# A helical minibinder against a DUF309 protein

The binder covered a helical face of a DUF309 domain-containing protein from a Deltaproteobacteria bacterium. This surface combined an acidic ridge, exposed aromatic rings and a nonpolar patch, with basic residues at its edges.

Target sequence: MSDFLDDDRTPILLHPARRIELLGRGRQLFNDEKFFEAHESWEDLWHVESGRDRVFVQGLIQVAAHFVHVRKGNWSGAKSVAQLAYEKLAVPPAHRLYRELDISPLFSALHYNLELLREWKPDAPPPPPDAFVVPKLFEK

Starting binder, 74 residues: STEERIEALEEKLEALEQMLDKLRAKKDRLRREGAPGAEVDRVIDLRMAISGSYMQADDELDEAEEELAEEEAQ

Modelled complex:
Amino acid sequence: MSDFLDDDRTPILLHPARRIELLGRGRQLFNDEKFFEAHESWEDLWHVESGRDRVFVQGLIQVAAHFVHVRKGNWSGAKSVAQLAYEKLAVPPAHRLYRELDISPLFSALHYNLELLREWKPDAPPPPPDAFVVPKLFEK
Amino acid sequence: STEERIEALEEKLEALEQMLDKLRAKKDRLRREGAPGAEVDRVIDLRMAISGSYMQADDELDEAEEELAEEEAQ
Repeated sequence: MSDFLDDDRTPILLHPARRIELLGRGRQLFNDEKFFEAHESWEDLWHVESGRDRVFVQGLIQVAAHFVHVRKGNWSGAKSVAQLAYEKLAVPPAHRLYRELDISPLFSALHYNLELLREWKPDAPPPPPDAFVVPKLFEK
Repeated sequence: STEERIEALEEKLEALEQMLDKLRAKKDRLRREGAPGAEVDRVIDLRMAISGSYMQADDELDEAEEELAEEEAQ
């Protein structure tokens, strides 16, 4: 049984190797375009993260959610969650690396995809599905 | 009061967490059983919505706890 969940949200000591494992699992799932599974894997990490790390992992979760929405044609959800993710990943200092992950492709993809959705409204024609940038995450 | 708001948010988070756990288990079971993709997708859609609500409530709880700490430091 996992000791990572705590009702009062008191931080549980997170071993560095476990952070790397949980973060990497989400990266591989994301690169396989298993966006919902990446979302779940990063949620597991988020529950035990704190401080700035928790904010960045939340941003990663929201990037994965963005692509789930894109794949399902939920343009309103895709737009709103991408904005939330962009804000979290753009927090100063702007990070190209988060714990050895090169996150610059996520930031660039969010920027482009948000511009694509900028004027979208519920009664507008949908963007073409292949117009969205789907990045890959690499370690450095 | 800030304390009452914190308590309400903690109860909401607990309920949402239970729903998230149940929906993950349901999704995993449906996939093991070979359920139709549309049925799995409906569970995924609901879990995505609940996850969004959970993270929003978590942000609100952080804000309320900061407010309480500021009130107690006065």

All structures and binding outcomes here were computational estimates, and none was measured. Each trial was compared with the baseline, the best design up to that point.

## The middle of the interface and its flanks

Trial 1 changed Ser51 to Ala in the binder's second helix, which was computed to be unfavorable. The serine had hydrogen-bonded to target Glu43, whereas alanine only grazed Glu43 and His39. Nearby, binder Met48 traded target His39 for His69, and binder Arg24 stopped packing against target Glu40. The hydroxyl probably helped seat the helix.

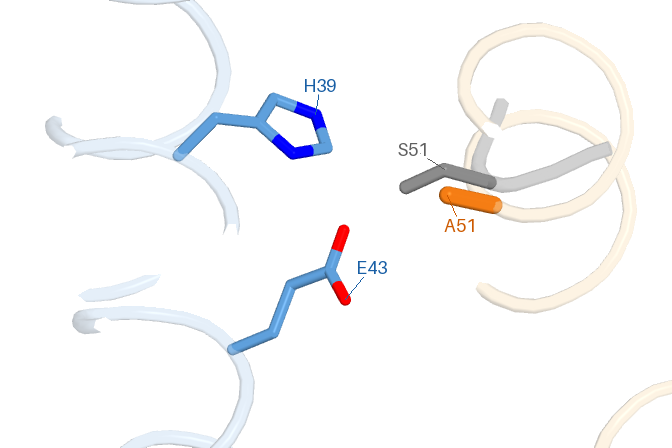
Binder Ser51 to Ala beside target His39 and Glu43, with the old side chain in gray, the new one in orange and target residues in blue. Here and below, any dashes link polar atoms that lie close in one sampled model; some don't hold up in repeat predictions, and the text doesn't count them.

Trial 2 combined Glu14 to Asp with Met48 to Ala and was expected to reduce affinity greatly. Glu14, in the first helix, had no lasting target contact, while Met48 had lain against target Phe36, His39, Ala65 and Val68. The variant could not be placed reliably. Loss of the methionine's nonpolar bulk was the likelier cause, though it was not tested alone.

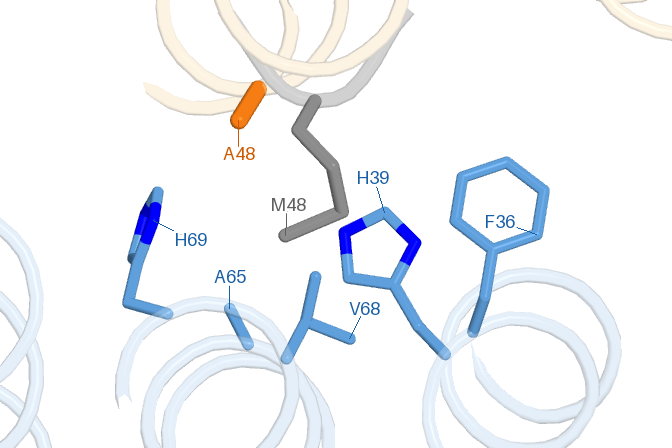
Binder Met48 to Ala, with target Phe36, His39, Ala65, Val68 and His69.

In trial 3, Arg24 to Asn together with Arg47 to His was computed to be unfavorable. From opposite helices, both arginines had formed salt bridges with target Glu40 and Glu43, and Arg24 also reached Asp44. No dependable pose emerged, plausibly because shorter, largely neutral side chains complemented this acidic ridge poorly.

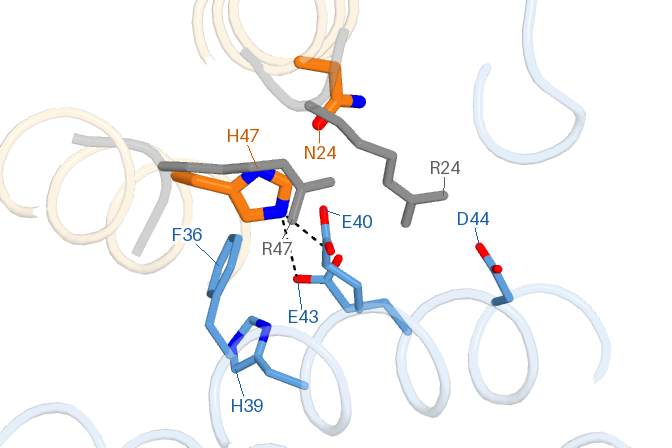
Binder Arg24 to Asn and Arg47 to His, with target Phe36, Glu40, Glu43 and Asp44.

Trial 4, Asp58 to Met with Asp59 to Ser, left expected affinity essentially unchanged. Methionine kept the packing against target Trp46 but gave up salt bridges to target Arg9 and Arg54, and serine lost a faint contact with target Gln58. A new bridge from binder Asp62 to target Arg54 may have compensated. The starting design remained the baseline.

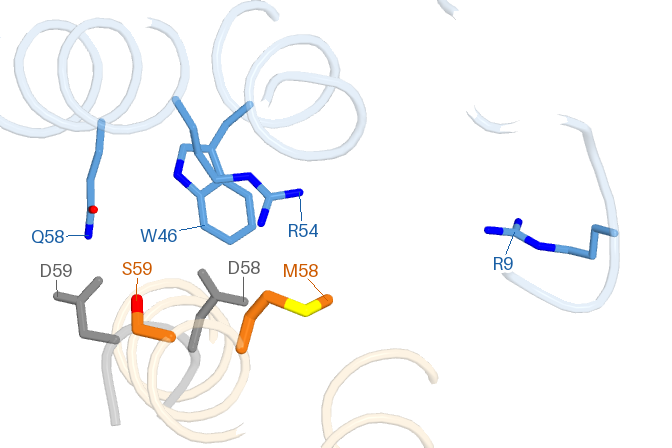
Binder Asp58 to Met and Asp59 to Ser, with target Arg9, Trp46, Arg54 and Gln58.

## Around the target's aromatic rings

Trial 5 changed Glu17 to Phe in the first helix and was expected to enhance affinity greatly. The glutamate had merely brushed target Leu5, but the phenylalanine packed against target His47. A flat ring probably buried surface there that a charged side chain had left unused. This design became the baseline.

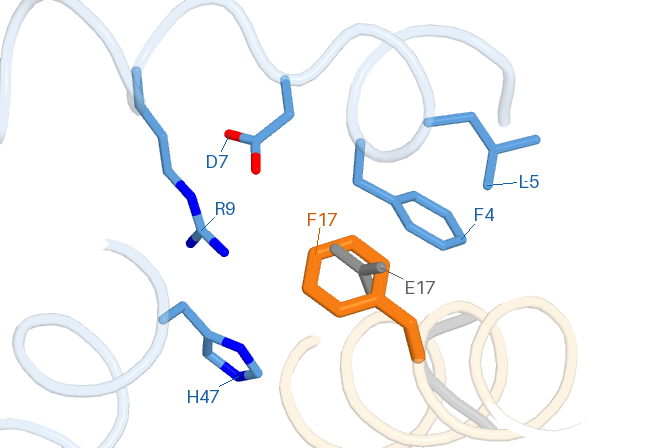
Binder Glu17 to Phe, with target Phe4, Leu5 and His47.

Phe17 to Ala and Met55 to Ala, paired in trial 6, were computed to be unfavorable. Position 17 lost its hold on target His47. Met55 had nestled among target Trp46, Gln58, Ile61 and Gln62, whereas alanine only skimmed the glutamines. Both replacements removed packing, so their shares of the loss could not be separated.

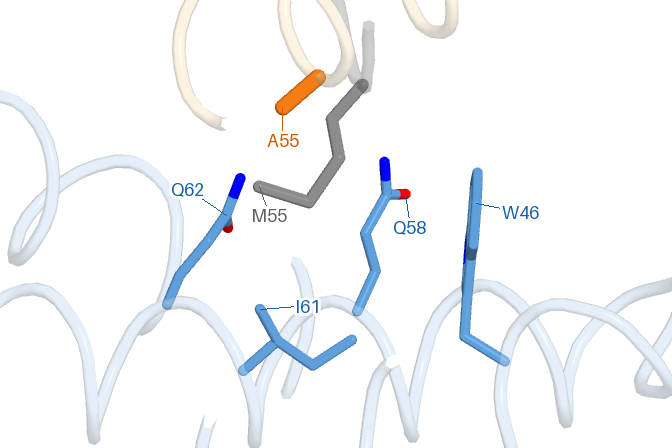
Binder Met55 to Ala, with target Trp46, Gln58, Ile61 and Gln62.

For Ile44 to Phe, in trial 7, the computed effect was strongly unfavorable. The isoleucine had rested on target Phe36 from the second helix, and the variant had no reliable placement. A larger, rigid ring may not have fitted the space available.

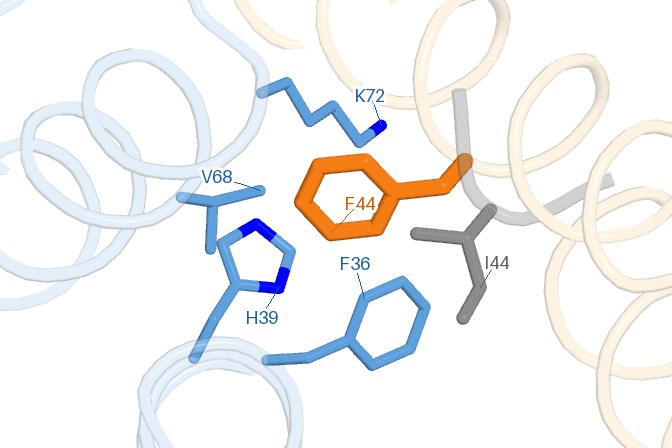
Binder Ile44 to Phe, with target Phe36, His39, Val68 and Lys72.

## The acidic ridge and its neighbors

Trial 8, Arg24 to Lys, was expected to reduce affinity. Arginine had packed against target Glu40 and formed salt bridges with Glu40, Glu43 and Asp44, of which lysine kept only the bridge to Asp44. Binder Asp45 also stopped packing on target Lys72. Positive charge alone seemed insufficient, perhaps because arginine's broad guanidinium group can span neighboring carboxylates.

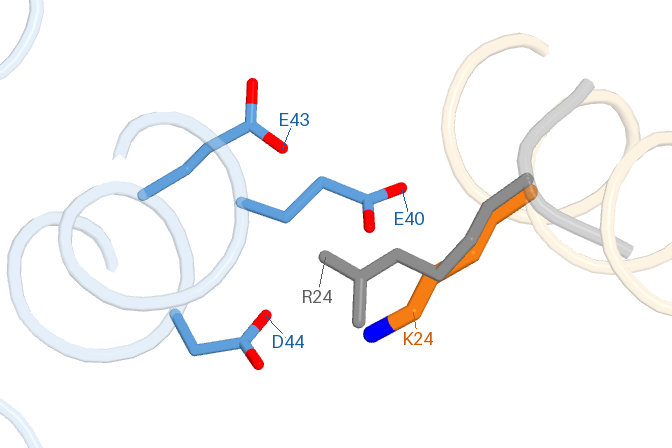
Binder Arg24 to Lys, with target Glu40, Glu43 and Asp44.

Arg24 to Gln followed in trial 9 and was computed to be highly unfavorable. The neutral amide made only glancing contact with target Glu40 and could form no salt bridges, suggesting that charge mattered along with shape.

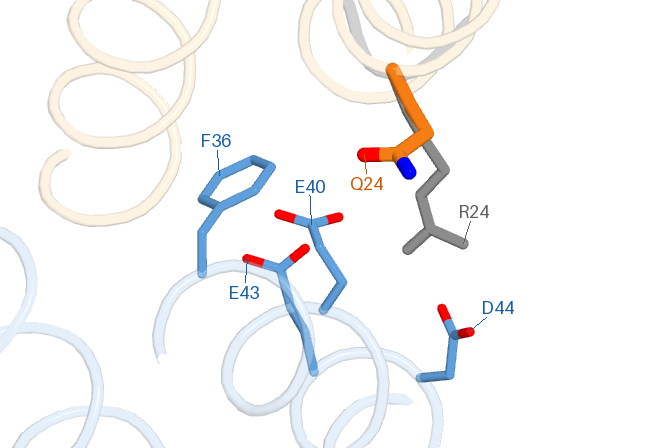
Binder Arg24 to Gln, with target Phe36, Glu40, Glu43 and Asp44.

In trial 10, Arg47 to Pro was expected to reduce affinity sharply, and no trustworthy pose was found. Proline could not replace the arginine's salt bridges to target Glu40 and Glu43. Lacking a backbone amide hydrogen, it may also have distorted the second helix.

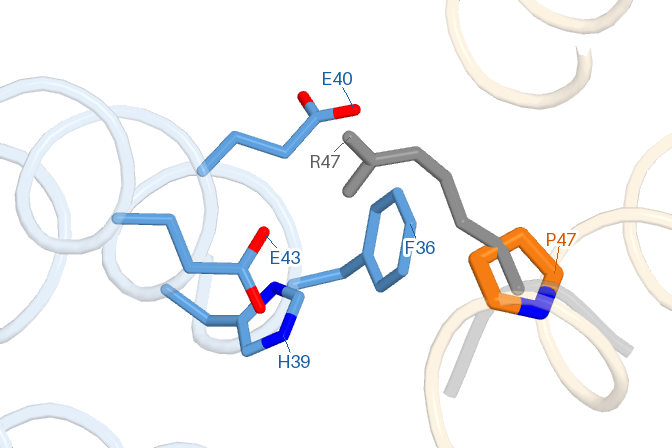
Binder Arg47 to Pro, with target Phe36, His39, Glu40 and Glu43.

Trial 11 joined Arg31 to Lys with Ser51 to Lys, a strongly unfavorable pair by computation. Arg31 had formed a salt bridge with target Glu37, and Ser51 had hydrogen-bonded to target His39 and Glu43. The variant's position on the target was uncertain. A long lysine may have crowded the serine's site, although the replacement at 31 could also have contributed.

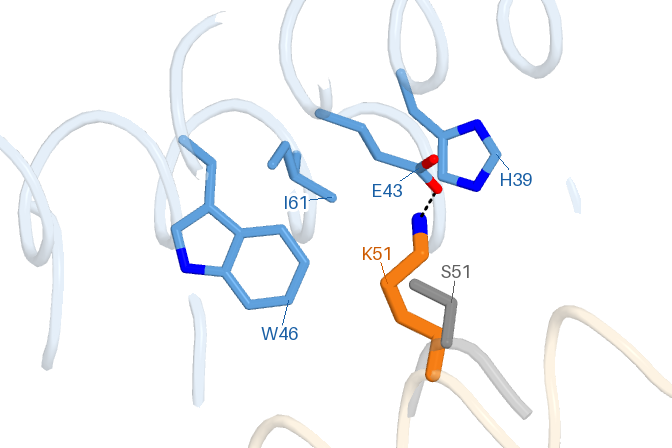
Binder Ser51 to Lys, with target His39, Glu43, Trp46 and Ile61.

Lys22 to Val with Met55 to Leu, in trial 12, was expected to reduce affinity substantially. Position 22 had no persistent target contact before or after. Leucine still packed on target Trp46, Gln58 and Gln62 but lost Ile61, while binder Arg24 and Asp58 gained hydrogen bonds to the target. These modest shifts did not explain so large a loss. Leucine's branched shape, or valine's low helix propensity, may have played a part.

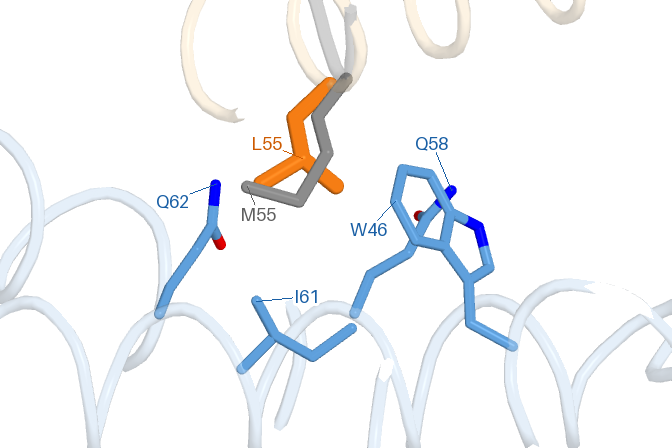
Binder Met55 to Leu, with target Trp46, Gln58, Ile61 and Gln62.

Trial 13 changed Arg24 to Glu and was computed to be very unfavorable, with no reliable pose. A carboxylate at the position that had bridged to target Glu40, Glu43 and Asp44 presumably turned attraction into repulsion. The Phe17 design remained the baseline.

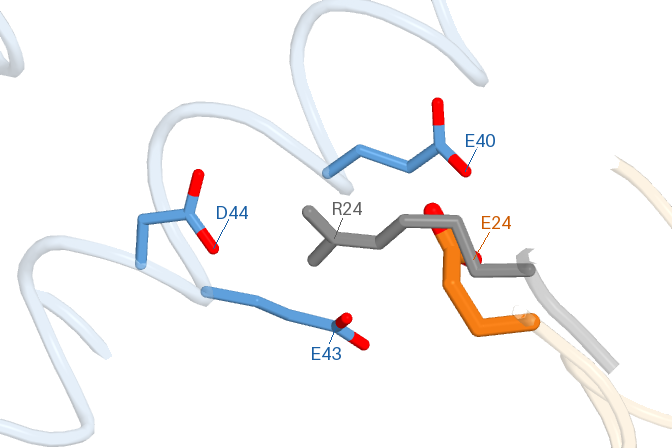
Binder Arg24 to Glu, with target Glu40, Glu43 and Asp44.

## Along the second helix and out to the rim

Trial 14 paired Gly52 to Asp with Asp58 to Asn and was expected to enhance affinity. Glycine had made no regular contact, but Asp52 hydrogen-bonded to target His69, against which binder Met48 now packed too. Asn58 stayed against target Trp46 without the former salt bridge to Arg54, and binder Arg24 lost its bridge to target Glu43. The new hydrogen bond, or a steadier helix without glycine, could have explained the gain, but neither replacement was tested alone. Both entered the baseline.

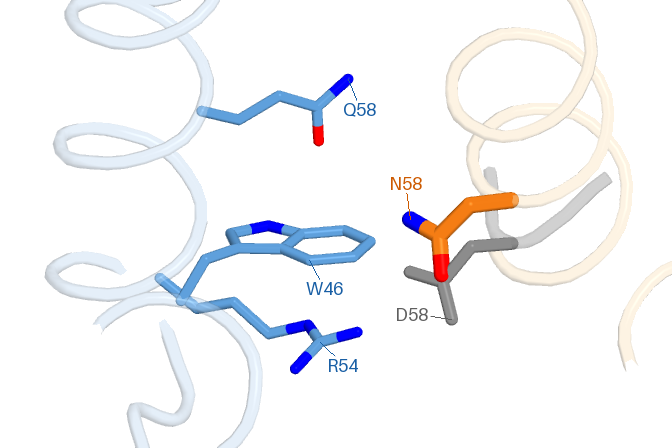
Binder Asp58 to Asn, with target Trp46, Arg54 and Gln58.

In trial 15, Lys27 to Arg with Asp41 to Asn was computed to be unfavorable. Arginine preserved the salt bridge to target Glu40 but lost the lysine's packing on Phe36. Asparagine only brushed target Lys72, where aspartate had formed a salt bridge. Either loss could have mattered.

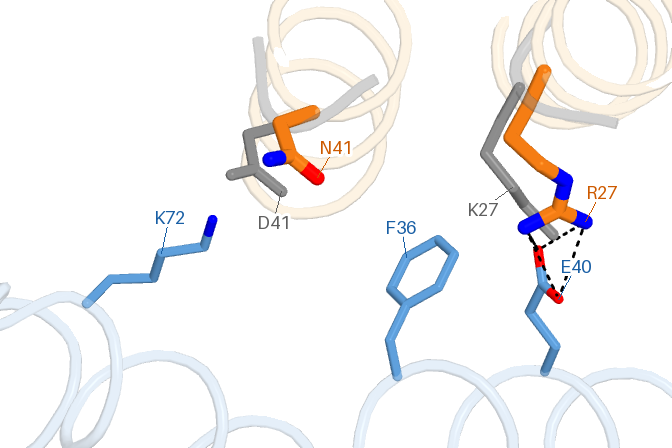
Binder Lys27 to Arg and Asp41 to Asn, with target Phe36, Glu40 and Lys72.

A large reduction in affinity was expected from Asp45 to Gln in trial 16. The aspartate had also formed a salt bridge with target Lys72, and the variant could not be positioned with confidence. This suggested that a short acidic side chain helped anchor that end of the helix.

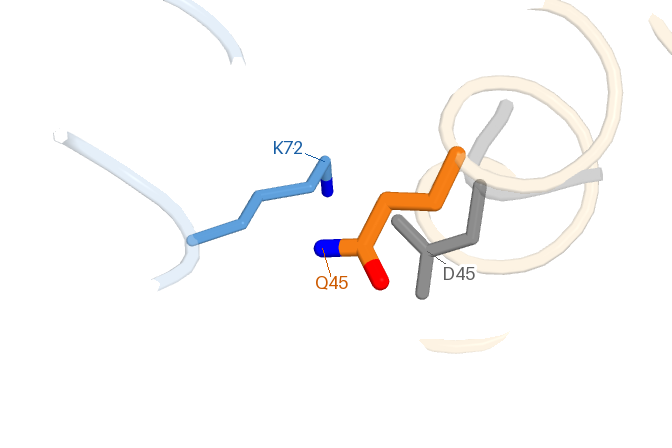
Binder Asp45 to Gln beside target Lys72, with the variant laid onto the earlier design's pose.

Trial 17, Tyr54 to Phe with Asp59 to Lys, was computed to be markedly unfavorable. Phenylalanine kept the tyrosine's packing on target Trp46 and His47. In this baseline, Asp59 had hydrogen-bonded to target Gln58 and formed a salt bridge with Lys88, and lysine did neither. The binder shifted, losing its hydrogen bonds to target His39 and His69 and the bridge from its Asp41 to target Lys72. Repulsion from Lys88 was a plausible cause, though the missing tyrosine hydroxyl could not be excluded.

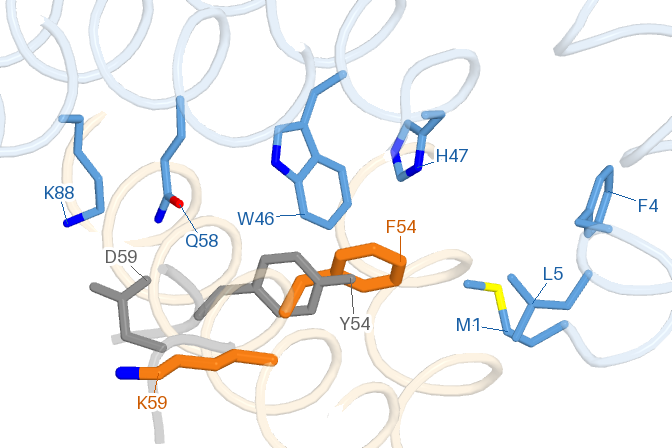
Binder Tyr54 to Phe and Asp59 to Lys, with target Trp46, His47, Gln58 and Lys88.

Met55 to Phe, in trial 18, was computed to be favorable. Both side chains packed against target Trp46, Gln58 and Ile61, so new partners did not account for the gain. The ring may have filled the site more snugly, while keeping the Ile61 contact that alanine and leucine had lost. Phe55 was carried forward.

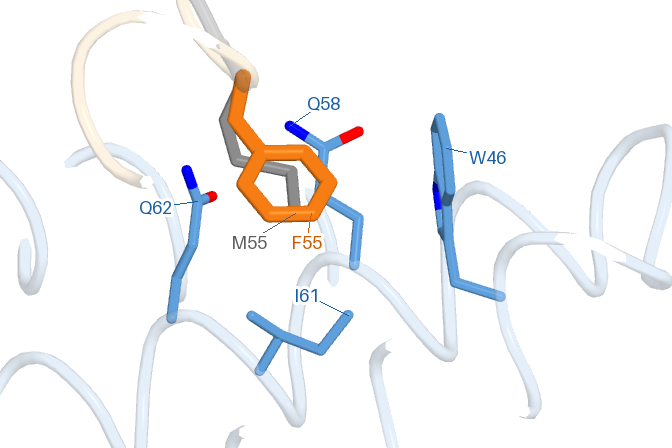
Binder Met55 to Phe, with target Trp46, Gln58, Ile61 and Gln62.

Trial 19 changed Glu14 to Arg, and the computed effect was neutral. Neither side chain engaged the target consistently, which probably explained why reversing the charge mattered so little. The baseline kept Glu14.

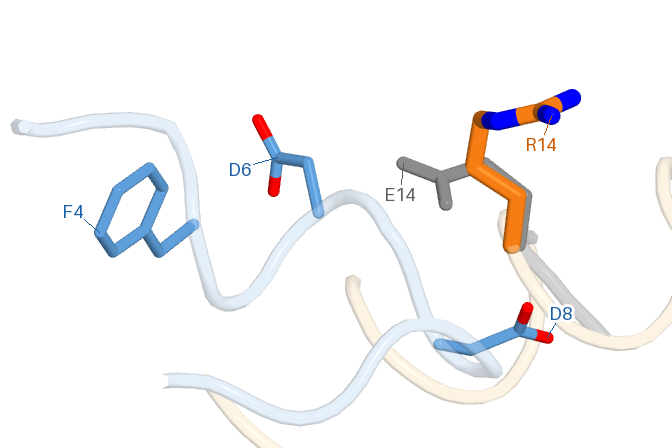
Binder Glu14 to Arg, with target Phe4, Asp6 and Asp8.

## The interface as a whole

The best design came from trial 18 and carried Glu17 to Phe, Gly52 to Asp, Met55 to Phe and Asp58 to Asn. Its interface was confidently predicted, and it was expected to have much higher affinity than the starting binder.

Final sequence: STEERIEALEEKLEALFQMLDKLRAKKDRLRREGAPGAEVDRVIDLRMAISDSYFQANDELDEAEEELAEEEAQ

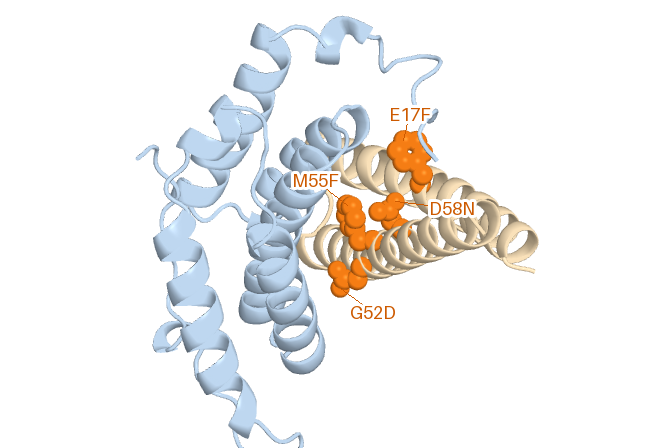
The final complex, with the target in pale blue, the binder in pale orange and side chains that differ from the start as orange spheres.

The predictions favored phenylalanine at binder position 17, against target His47, and at 55, against target Trp46 and Ile61. Around target Phe36 they favored keeping Ile44 and Met48, the latter on evidence from a paired replacement. Along the acidic ridge of target Glu40, Glu43 and Asp44, they favored arginine at binder positions 24 and 47, with Lys27 and Arg31 retained nearby.

Binder position 51 appeared to suit a small hydrogen-bonding side chain, and Asp45 suited target Lys72. Paired trials gave less direct support for aspartates at 41, 52 and 59, facing target Lys72, His69 and Lys88. Position 14 tolerated either charge, and 58 did not seem to need one.

The predictions argued against lysine, glutamine or glutamate at binder position 24, a bulky ring at 44, glutamine at 45, proline at 47 and alanine at 51. Less certainly, they also disfavored lysine at 51 or 59 and alanine or leucine at 55.